Researcher: The target is a GIY-YIG nuclease family protein from Eubacteriales: MDKEKKKALRAQYDQRKPDMGIVCWQNGEKMWIAVSKDAKSDYNSSLFQLQLGIWPNREMQKAFTDNPDSFQWSLLKKLDYKERDEEHSDDLEFLYMMCMDEYPDAQQMRPGKR

The starting binder is a nanobody: EVQLVESGGGLVQPGGSLTLSCAASGFSVSGKIMAWYRQAPGKKRELVAGILKYGRTSYMDSVKGRFTISRDNAKNSVYLQMNSLRAEDTAVYYCARVRLSGVTNPPTIHWGQGTLVTVSS

Predicted structure:
Amino acid sequence: MDKEKKKALRAQYDQRKPDMGIVCWQNGEKMWIAVSKDAKSDYNSSLFQLQLGIWPNREMQKAFTDNPDSFQWSLLKKLDYKERDEEHSDDLEFLYMMCMDEYPDAQQMRPGKR
Amino acid sequence: EVQLVESGGGLVQPGGSLTLSCAASGFSVSGKIMAWYRQAPGKKRELVAGILKYGRTSYMDSVKGRFTISRDNAKNSVYLQMNSLRAEDTAVYYCARVRLSGVTNPPTIHWGQGTLVTVSS
């Protein structure tokens, strides 16, 4: 790949507008939610780690290993943002709080981290 | 002393509209996270709408498109415009100041006294 193509690909990646918000893995009644700045990337990464048996959330990993076909992914709340590289942490934390209020039995997807 | 005083509640028919007002004292609403919650009889208090530090708004799914939260810094007040009201919207509505505590801690919430909204035919 020449220099000009590499620059163009990097510029295209920097300009893409991923979905941000609160993402969820769910198996029936159990819900695990997290803040995401790139929902598609977090889906691919979390699913890959769950399939390999290396996901850090032990309860979630066990549930997936026991019944992987029951797991469903969703974007519970979408953040409508203007610029990707602006600070979004407070907005995302508020959306997380809204999700926990609406789904009080939901658990953190990542251990000790939203 | 932090105080939040709600007004504008009342009886309205389905499909109707109301505007709730929240007058704040003891702090400035500017740059704060402000929210409306509601509580129907026998149910848990639920978050309805929020307005964040820089004016971005968020809503629970069932009210999105019908309710609008807004802030007037000059009057130190927050509003909830409620349109296309349904019987399920009947509740005591509470204005709140929400202080986020980060990943591991629950938010700290200062509550108003509430205003009753009844949607009945």
């Amino acid at each position: 790949m020449d220099k000009e193509k590499k620059k163009a690909l990097r510029a295209q990646y920097d300009q893409r507008k991923p979905d941000m918000g609160i993402v969820c893995w769910q198996n029936g009644e159990k819900m695990w939610i997290a803040v995401s700045k790139d929902a598609k990337s977090d889906y691919n990464s979390s699913l890959f780690q769950l399939q390999l048996g290396i996901w850090p959330n032990r309860e979630m990993q066990k549930a997936f290993t026991d019944n992987p076909d029951s797991f469903q992914w969703s974007l519970l709340k979408k953040l409508d943002y203007k610029e990707r590289d602006e600070e979004h942490s407070d907005d995302l934390e508020f959306l997380y709080m809204m999700c926990m209020d609406e789904y009080p039995d939901a658990q953190q997807m990542r251990p000790g981290k939203r | 002393e932090v105080q939040l005083v709600e007004s504008g509640g009342g009886l309205v028919q389905p499909g109707g509209s109301l505007t709730l007002s929240c007058a704040a004292s003891g702090f400035s609403v500017s740059g704060k996270i402000m929210a409306w919650y509601r509580q129907a009889p026998g149910k848990k208090r639920e978050l309805v709408a929020g307005i964040l530090k820089y004016g971005r708004t968020s809503y629970m799914d069932s009210v999105k498109g019908r309710f609008t939260i807004s802030r007037d810094n000059a009057k130190n007040s927050v509003y909830l415009q409620m349109n296309s009201l349904r019987a399920e919207d009947t509740a005591v509505y509470y204005c709140a100041r929400v202080r986020l505590s980060g990943v591991t801690n629950p938010p700290t919430i200062h509550w108003g006294q509430g205003t009753l909204v009844t949607v009945s035919s």

Where do they meet?

Modeller: Numbering sequentially along each chain, rather than by antibody convention, the binder's CDRs and some framework cover a helical target patch around Phe94, Met97 and Met98. Target Asp90, Asp91 and Glu93 form an acidic rim, with Lys77 and Arg114 on the flanks. All structures and binding changes here are computed, not measured. Each variant edits the best binder so far, the incumbent.

Researcher: Binder Tyr59 grazes target Lys77 and Met98, and binder Leu100 rests against target Glu93. Does p.Tyr59Phe/p.Leu100Lys reduce predicted affinity?

Modeller: Yes, it reduces it. The variant cannot be placed reliably on the target, so its contacts are unknown. Lysine might seem suited to an acidic rim, but neither edit can be judged separately.

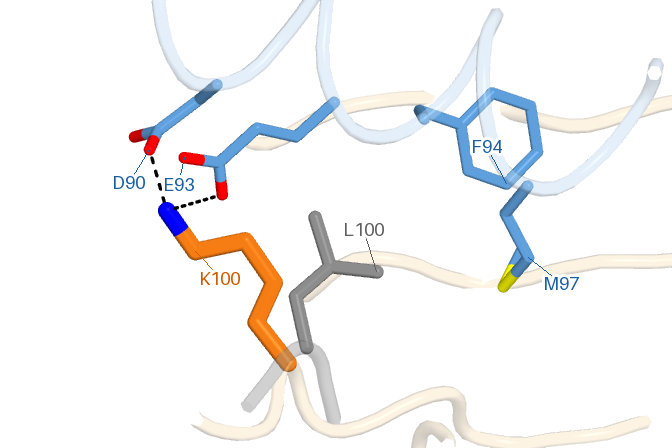
Binder p.Leu100Lys, old side chain gray and new orange, with target Asp90, Glu93, Phe94 and Met97 in blue. Dashes in these pictures mark polar contacts in a single prediction; a bond that most other predictions lack is treated as absent in the text.

Researcher: Binder Val98 contacts target Met97. Does p.Val98Met push modelled affinity up or down?

Modeller: Down, and no dependable arrangement emerges. A longer side chain may not fit where compact valine sits.

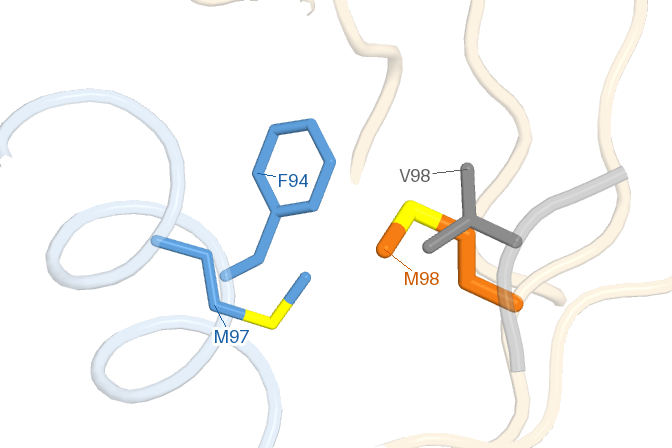
Binder p.Val98Met beside target Phe94 and Met97.

Researcher: Binder Leu52 lies against target Asp91 and Phe94, and binder Pro107 against target Met97. What is your verdict on p.Leu52Lys/p.Pro107Trp?

Modeller: Unfavourable; predicted binding falls, and the complex is uncertain. Charge beside the aromatic ring could be costly, as could replacing a rigid CDR3 proline with something bulky.

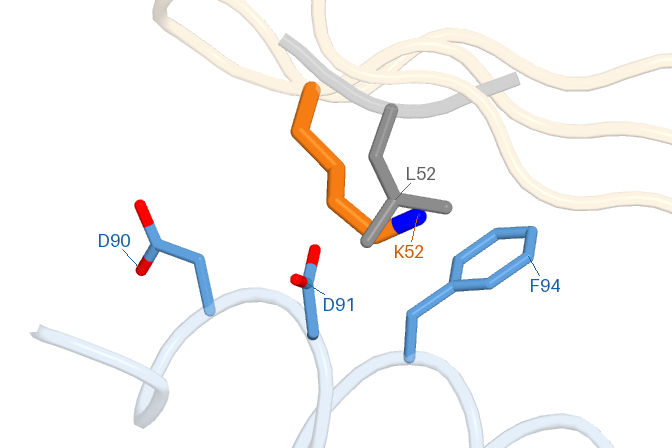
Binder p.Leu52Lys with target Asp90, Asp91 and Phe94.

Researcher: Binder Gly50, in CDR2, only just reaches target Phe94. How would you classify p.Gly50Trp?

Modeller: Predicted binding is decreased. There is no trustworthy structure, but the space over target Phe94 is probably too small for tryptophan.

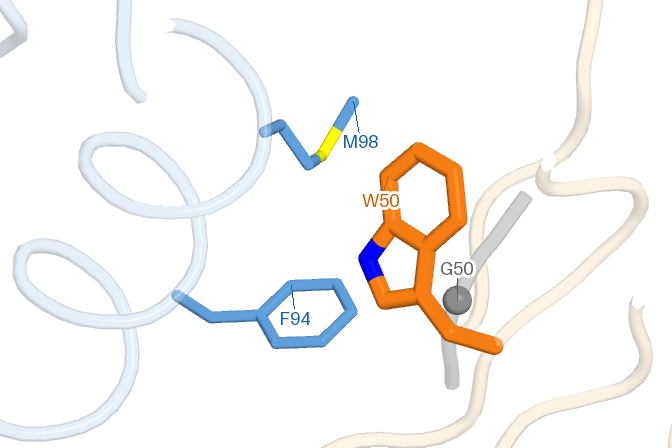
Binder p.Gly50Trp near target Phe94 and Met98.

Researcher: Return to binder Tyr59, which brushes target Lys77 and Met98. True or false: p.Tyr59Leu is predicted to bind less tightly than the incumbent.

Modeller: False; modelled binding is roughly equal, and the incumbent stays. The leucine's backbone hydrogen-bonds to target Lys77, while salt bridges to target Lys77 and Asp91 disappear elsewhere. The aromatic ring seems dispensable.

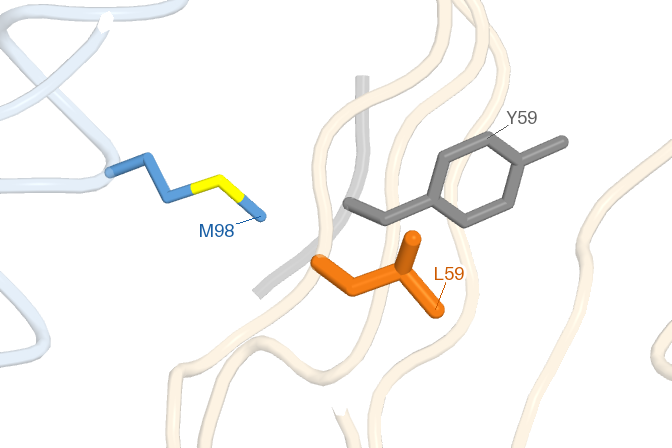
Binder p.Tyr59Leu beside target Met98.

Researcher: Binder Gly102 hydrogen-bonds through its backbone to target Glu93 and Arg114. Does editing it with that peripheral tyrosine, p.Tyr59Met/p.Gly102Glu, reduce expected affinity?

Modeller: Yes, it does. With no reliable placement, contacts cannot explain the loss or assign it to either edit.

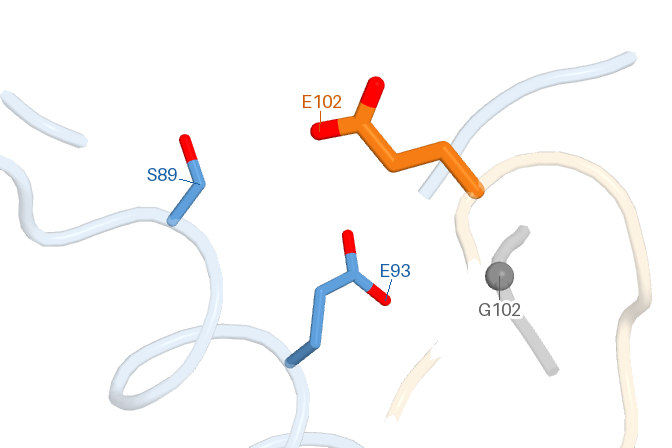
Binder p.Gly102Glu with target Ser89 and Glu93.

Researcher: Binder Ser58 touches target Phe94, and binder Leu100 touches target Glu93. Which way does p.Ser58Gly/p.Leu100Ile move predicted affinity?

Modeller: Down, leaving the interface unresolved. Glycine might loosen CDR2, or isoleucine's branch near the backbone might fit CDR3 poorly.

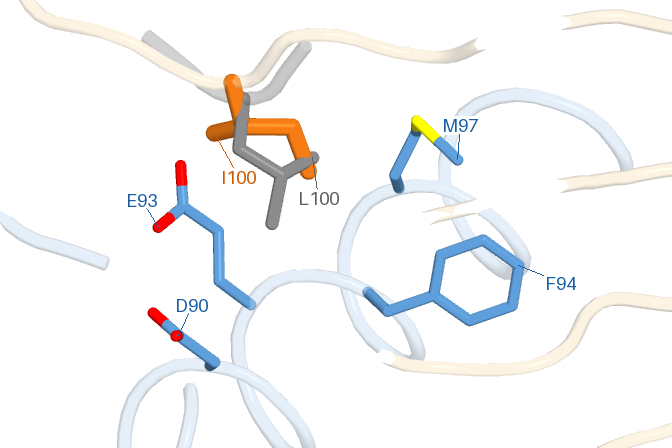
Binder p.Leu100Ile, laid onto the earlier design's pose, with target Asp90, Glu93, Phe94 and Met97.

Researcher: What verdict would you give p.Leu100Asn alone, replacing that leucine against target Glu93?

Modeller: Unfavourable; computed binding goes down. The new contacts are uncertain, but a short polar amide plausibly loses useful nonpolar packing, even beside an acidic residue.

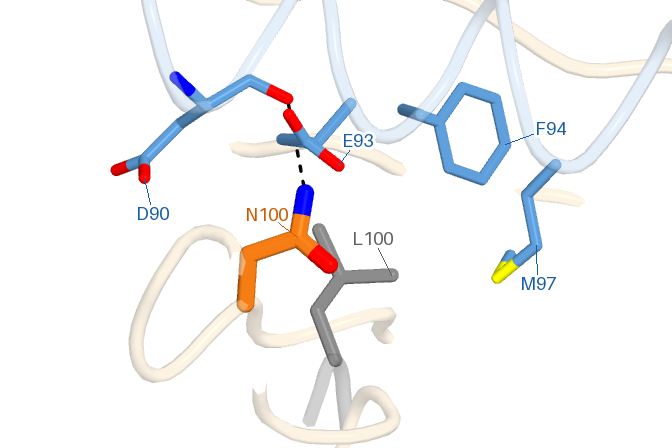
Binder p.Leu100Asn among target Asp90, Glu93, Phe94 and Met97.

Researcher: Binder Leu52 meets target Asp91 and Phe94. Binder Val103 lies along target Lys113 and Arg114, its backbone hydrogen-bonded to the latter. Classify p.Leu52Ser/p.Val103Asp.

Modeller: Decreased binding is predicted, without a credible complex. Both edits remove hydrophobic surface, so either could be responsible.

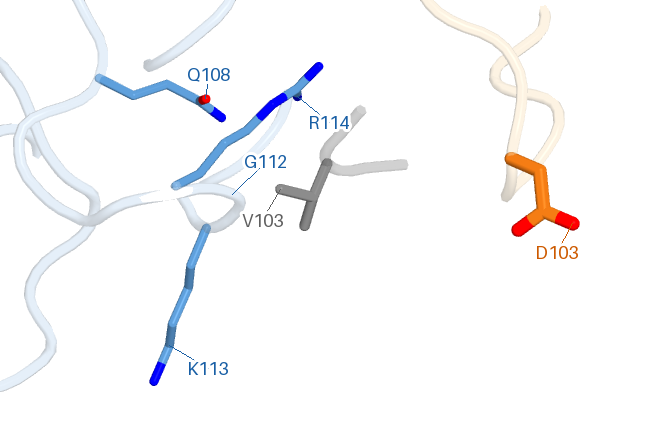
Binder p.Val103Asp, superimposed on the earlier design's pose, with target Gln108, Gly112, Lys113 and Arg114.

Researcher: True or false: p.Leu52Trp, enlarging the residue against target Asp91 and Phe94, weakens predicted binding.

Modeller: True. Its placement is doubtful, but hydrophobicity alone seems insufficient here; leucine's size and shape probably matter.

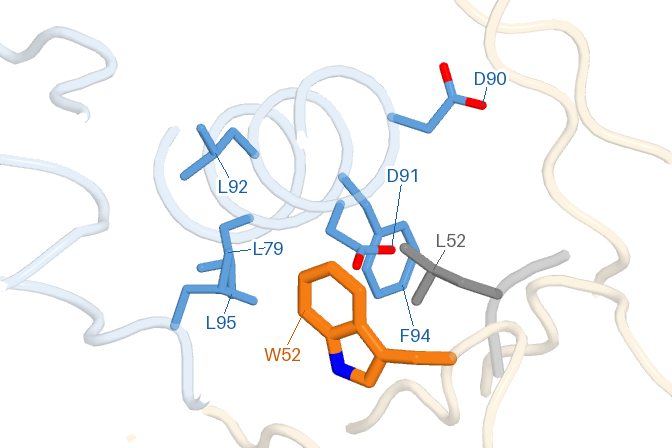
Binder p.Leu52Trp with target Leu79, Asp91, Phe94 and Leu95.

Researcher: Does p.Val103Gly, removing the side chain along target Lys113 and Arg114, reduce modelled affinity?

Modeller: No, it leaves it about level, and the incumbent stays. Glycine keeps the backbone hydrogen bond to target Arg114, suggesting that valine's side chain contributes little.

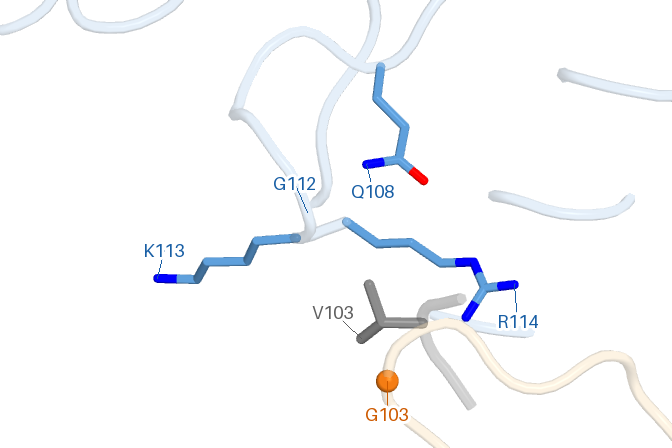
Binder p.Val103Gly near target Gln108, Gly112, Lys113 and Arg114.

Researcher: Binder Val98 and Leu100 contact target Met97 and Glu93, respectively. Does p.Val98Leu/p.Leu100His push expected affinity up or down?

Modeller: Down, with no dependable interface. Extra bulk at binder position 98 or polarity at 100 would each echo the single edits there, though this pair cannot separate them.

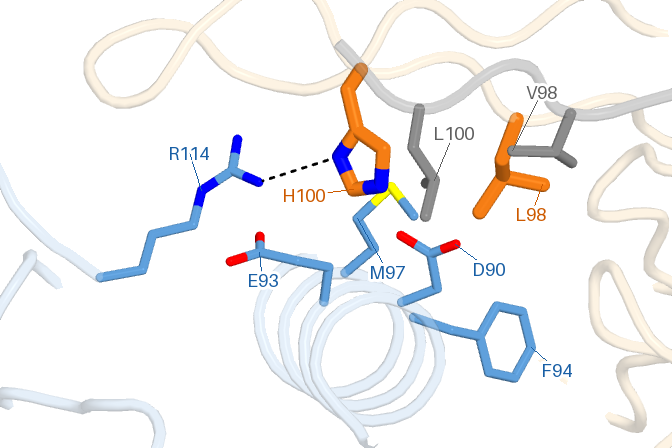
Binder p.Val98Leu/p.Leu100His with target Glu93, Phe94, Met97 and Arg114.

Researcher: Binder Leu100 rests on target Glu93, which binder Ser101 merely skims. Your verdict on p.Leu100Met/p.Ser101His?

Modeller: Favourable; predicted binding rises greatly, and this becomes the incumbent. Methionine reaches across target Glu93, Phe94 and Met97, while histidine still only skims Glu93. Binder Ala35 and Leu52 gain contacts with target Phe94 and Leu95, respectively, although binder Arg56 loses its salt bridge to target Asp91. A flexible, unbranched side chain may follow the helix's hydrophobic face better, but the gain belongs to the pair.

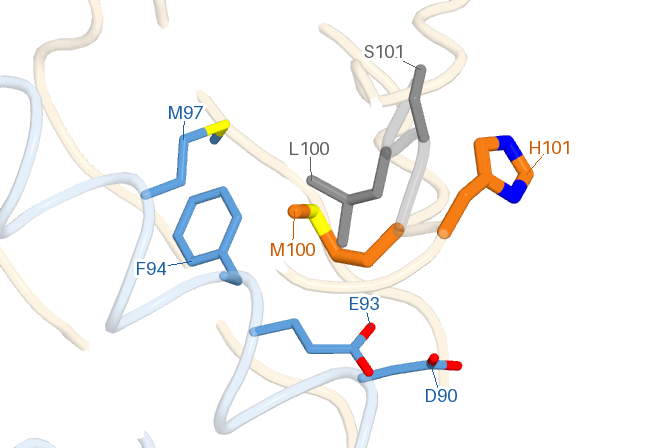
Binder p.Leu100Met/p.Ser101His with target Asp90, Glu93, Phe94 and Met97.

Researcher: Binder Ile33, in CDR1, now touches target Asp90 and Phe94. Binder Lys53 salt-bridges target Asp90 and makes a backbone hydrogen bond to target Asp91. Classify p.Ile33Tyr/p.Lys53Asn.

Modeller: Modelled binding is decreased. Both new residues hydrogen-bond to target Asp91, but the salt bridge goes, and binder Met60 loses contact with target Met98, Asp101 and Glu102. The added bonds apparently fail to repay those losses.

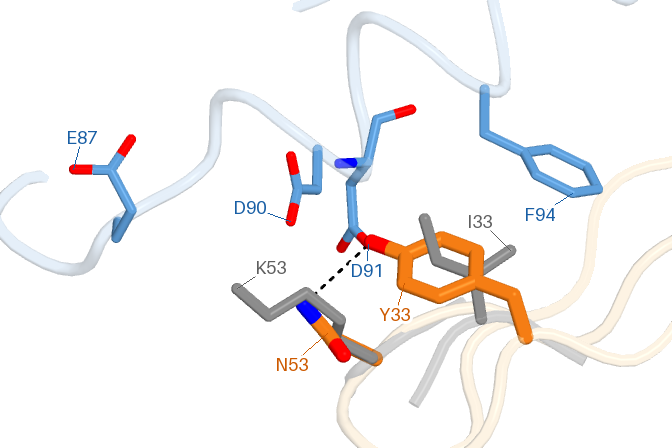
Binder p.Ile33Tyr/p.Lys53Asn with target Glu87, Asp90, Asp91 and Phe94.

Researcher: Binder Ser58 now sits against target Met98. True or false: p.Ser58Asp is expected to bind less tightly than the incumbent.

Modeller: False; it is predicted to bind more tightly and is carried forward. Aspartate contacts target Lys77, Leu95 and Met98, forming a salt bridge with the lysine. Nearby, binder Arg56 gains a hydrogen bond to the backbone of target Lys78. CDR2 may seat better overall, though these contacts do not establish that the charge is responsible.

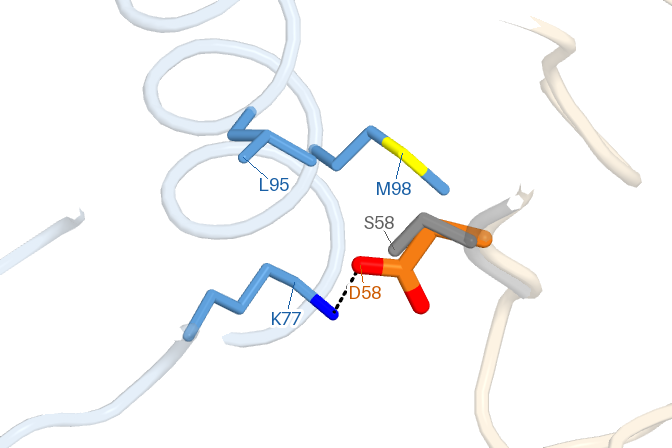
Binder p.Ser58Asp beside target Lys77, Leu95 and Met98.

Researcher: Besides that bond, binder Arg56 touches target Leu79 and Leu95. The backbone of binder Gly102 bonds to target Glu93. Does p.Arg56Gln/p.Gly102Asp reduce predicted affinity?

Modeller: No, it raises it, and both edits join the incumbent. Glutamine stays against target Leu79 and hydrogen-bonds to the backbone of target Lys78 and Asp80, while aspartate has no lasting target contact. An amide both donates and accepts hydrogen bonds, which may suit this exposed backbone.

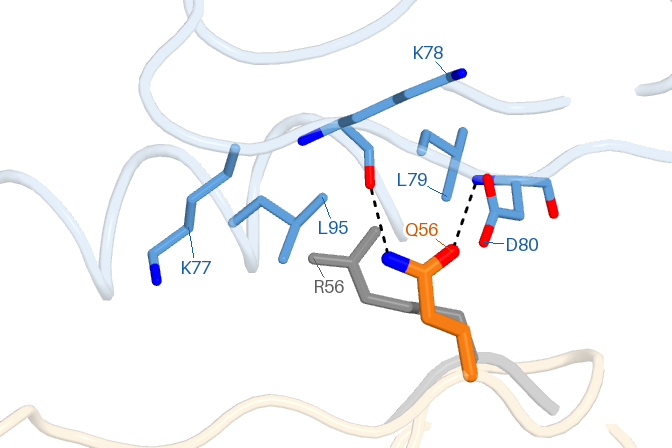
Binder p.Arg56Gln with target Lys77, Lys78, Leu79, Asp80 and Leu95.

Researcher: Binder Gly50 grazes target Phe94, and binder Met100 spans target Asp90, Glu93, Phe94 and Met97. Which way does p.Gly50Glu/p.Met100Phe push computed affinity?

Modeller: Far down. Glutamate presses against target Phe94 and Met98, phenylalanine keeps methionine's contacts except target Asp90, and binder Asp58 loses packing with target Lys77 and Leu95. Burying a charge on a hydrophobic patch is a plausible cost, but the rigid ring could also contribute.

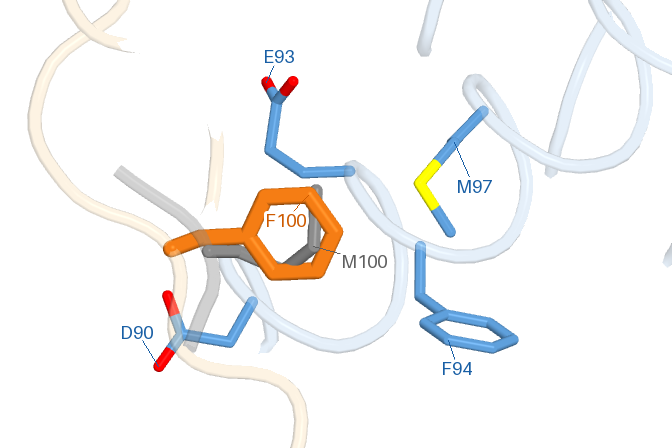
Binder p.Met100Phe with target Asp90, Glu93, Phe94 and Met97.

Researcher: Binder Asp102 has no stable partner on the target. What is your verdict on reverting it, p.Asp102Gly?

Modeller: Neutral; predicted binding is about flat, so the incumbent stays. The backbone bond to target Glu93 returns, while binder Lys53 loses its salt bridge. Since aspartate is dispensable, the earlier paired gain probably comes from p.Arg56Gln.

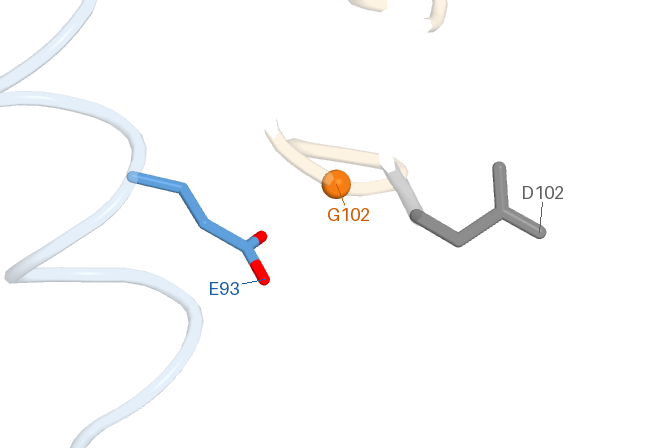
Binder p.Asp102Gly beside target Glu93.

Researcher: Binder Asp58 salt-bridges target Lys77 and touches target Leu95 and Met98. Classify p.Asp58Ala/p.Asp102Gly, which includes the same reversion.

Modeller: Essentially unchanged in predicted binding, so it is not adopted. Alanine keeps only the contact with target Met98, glycine again bonds to target Glu93, and binder Ala35 and Met60 regain packing on the hydrophobic patch. The salt bridge seems inessential, perhaps because that packing compensates.

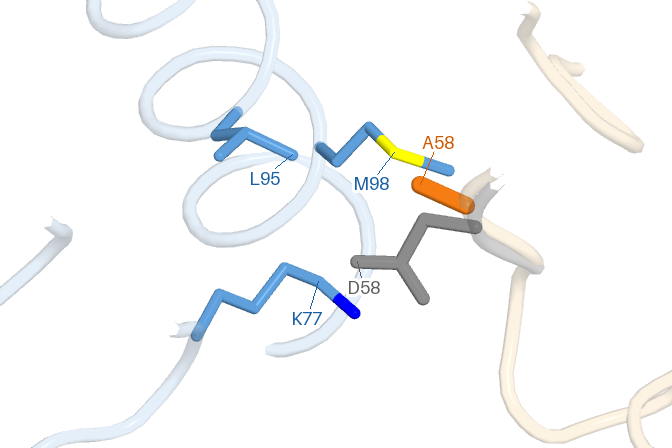
Binder p.Asp58Ala near target Lys77, Leu95 and Met98.

Researcher: Which design ranks highest overall?

Modeller: The one carrying p.Arg56Gln/p.Ser58Asp/p.Leu100Met/p.Ser101His/p.Gly102Asp, with a confidently modelled interface and far better predicted binding than the start: EVQLVESGGGLVQPGGSLTLSCAASGFSVSGKIMAWYRQAPGKKRELVAGILKYGQTDYMDSVKGRFTISRDNAKNSVYLQMNSLRAEDTAVYYCARVRMHDVTNPPTIHWGQGTLVTVSS

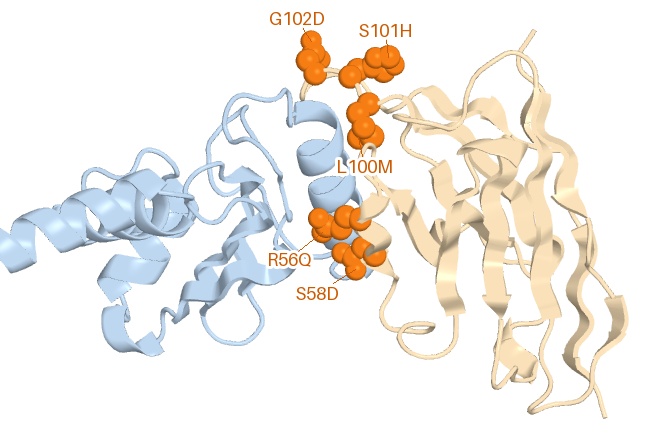
The whole final complex, target pale blue and binder pale orange, with side chains differing from the start as orange spheres.

Researcher: What does this target want from a binder?

Modeller: The predictions favour closely fitted nonpolar side chains over target Phe94, Leu95, Met97 and Met98. Binder Ile33, Leu47, Leu52, Val98 and Pro107 provide them, along with flexible Met100, whose gain is seen only together with His101. Around that core, they favour glutamine at binder position 56 to hydrogen-bond with the target's backbone, and the best design keeps binder Lys53 against target Asp90 and Asp91. There is latitude at the edges: binder position 58 accepts aspartate or alanine and 102 aspartate or glycine, while the starting binder tolerates leucine at 59 and glycine at 103.

The predictions argue against bulk at binder position 50, oversized replacements at 52 and 98, and a short polar residue at 100. Charge beside target Phe94 also looks risky, although that evidence comes from paired edits. Above all, they favour preserving the fit over the hydrophobic helix face while adding polar contacts around it.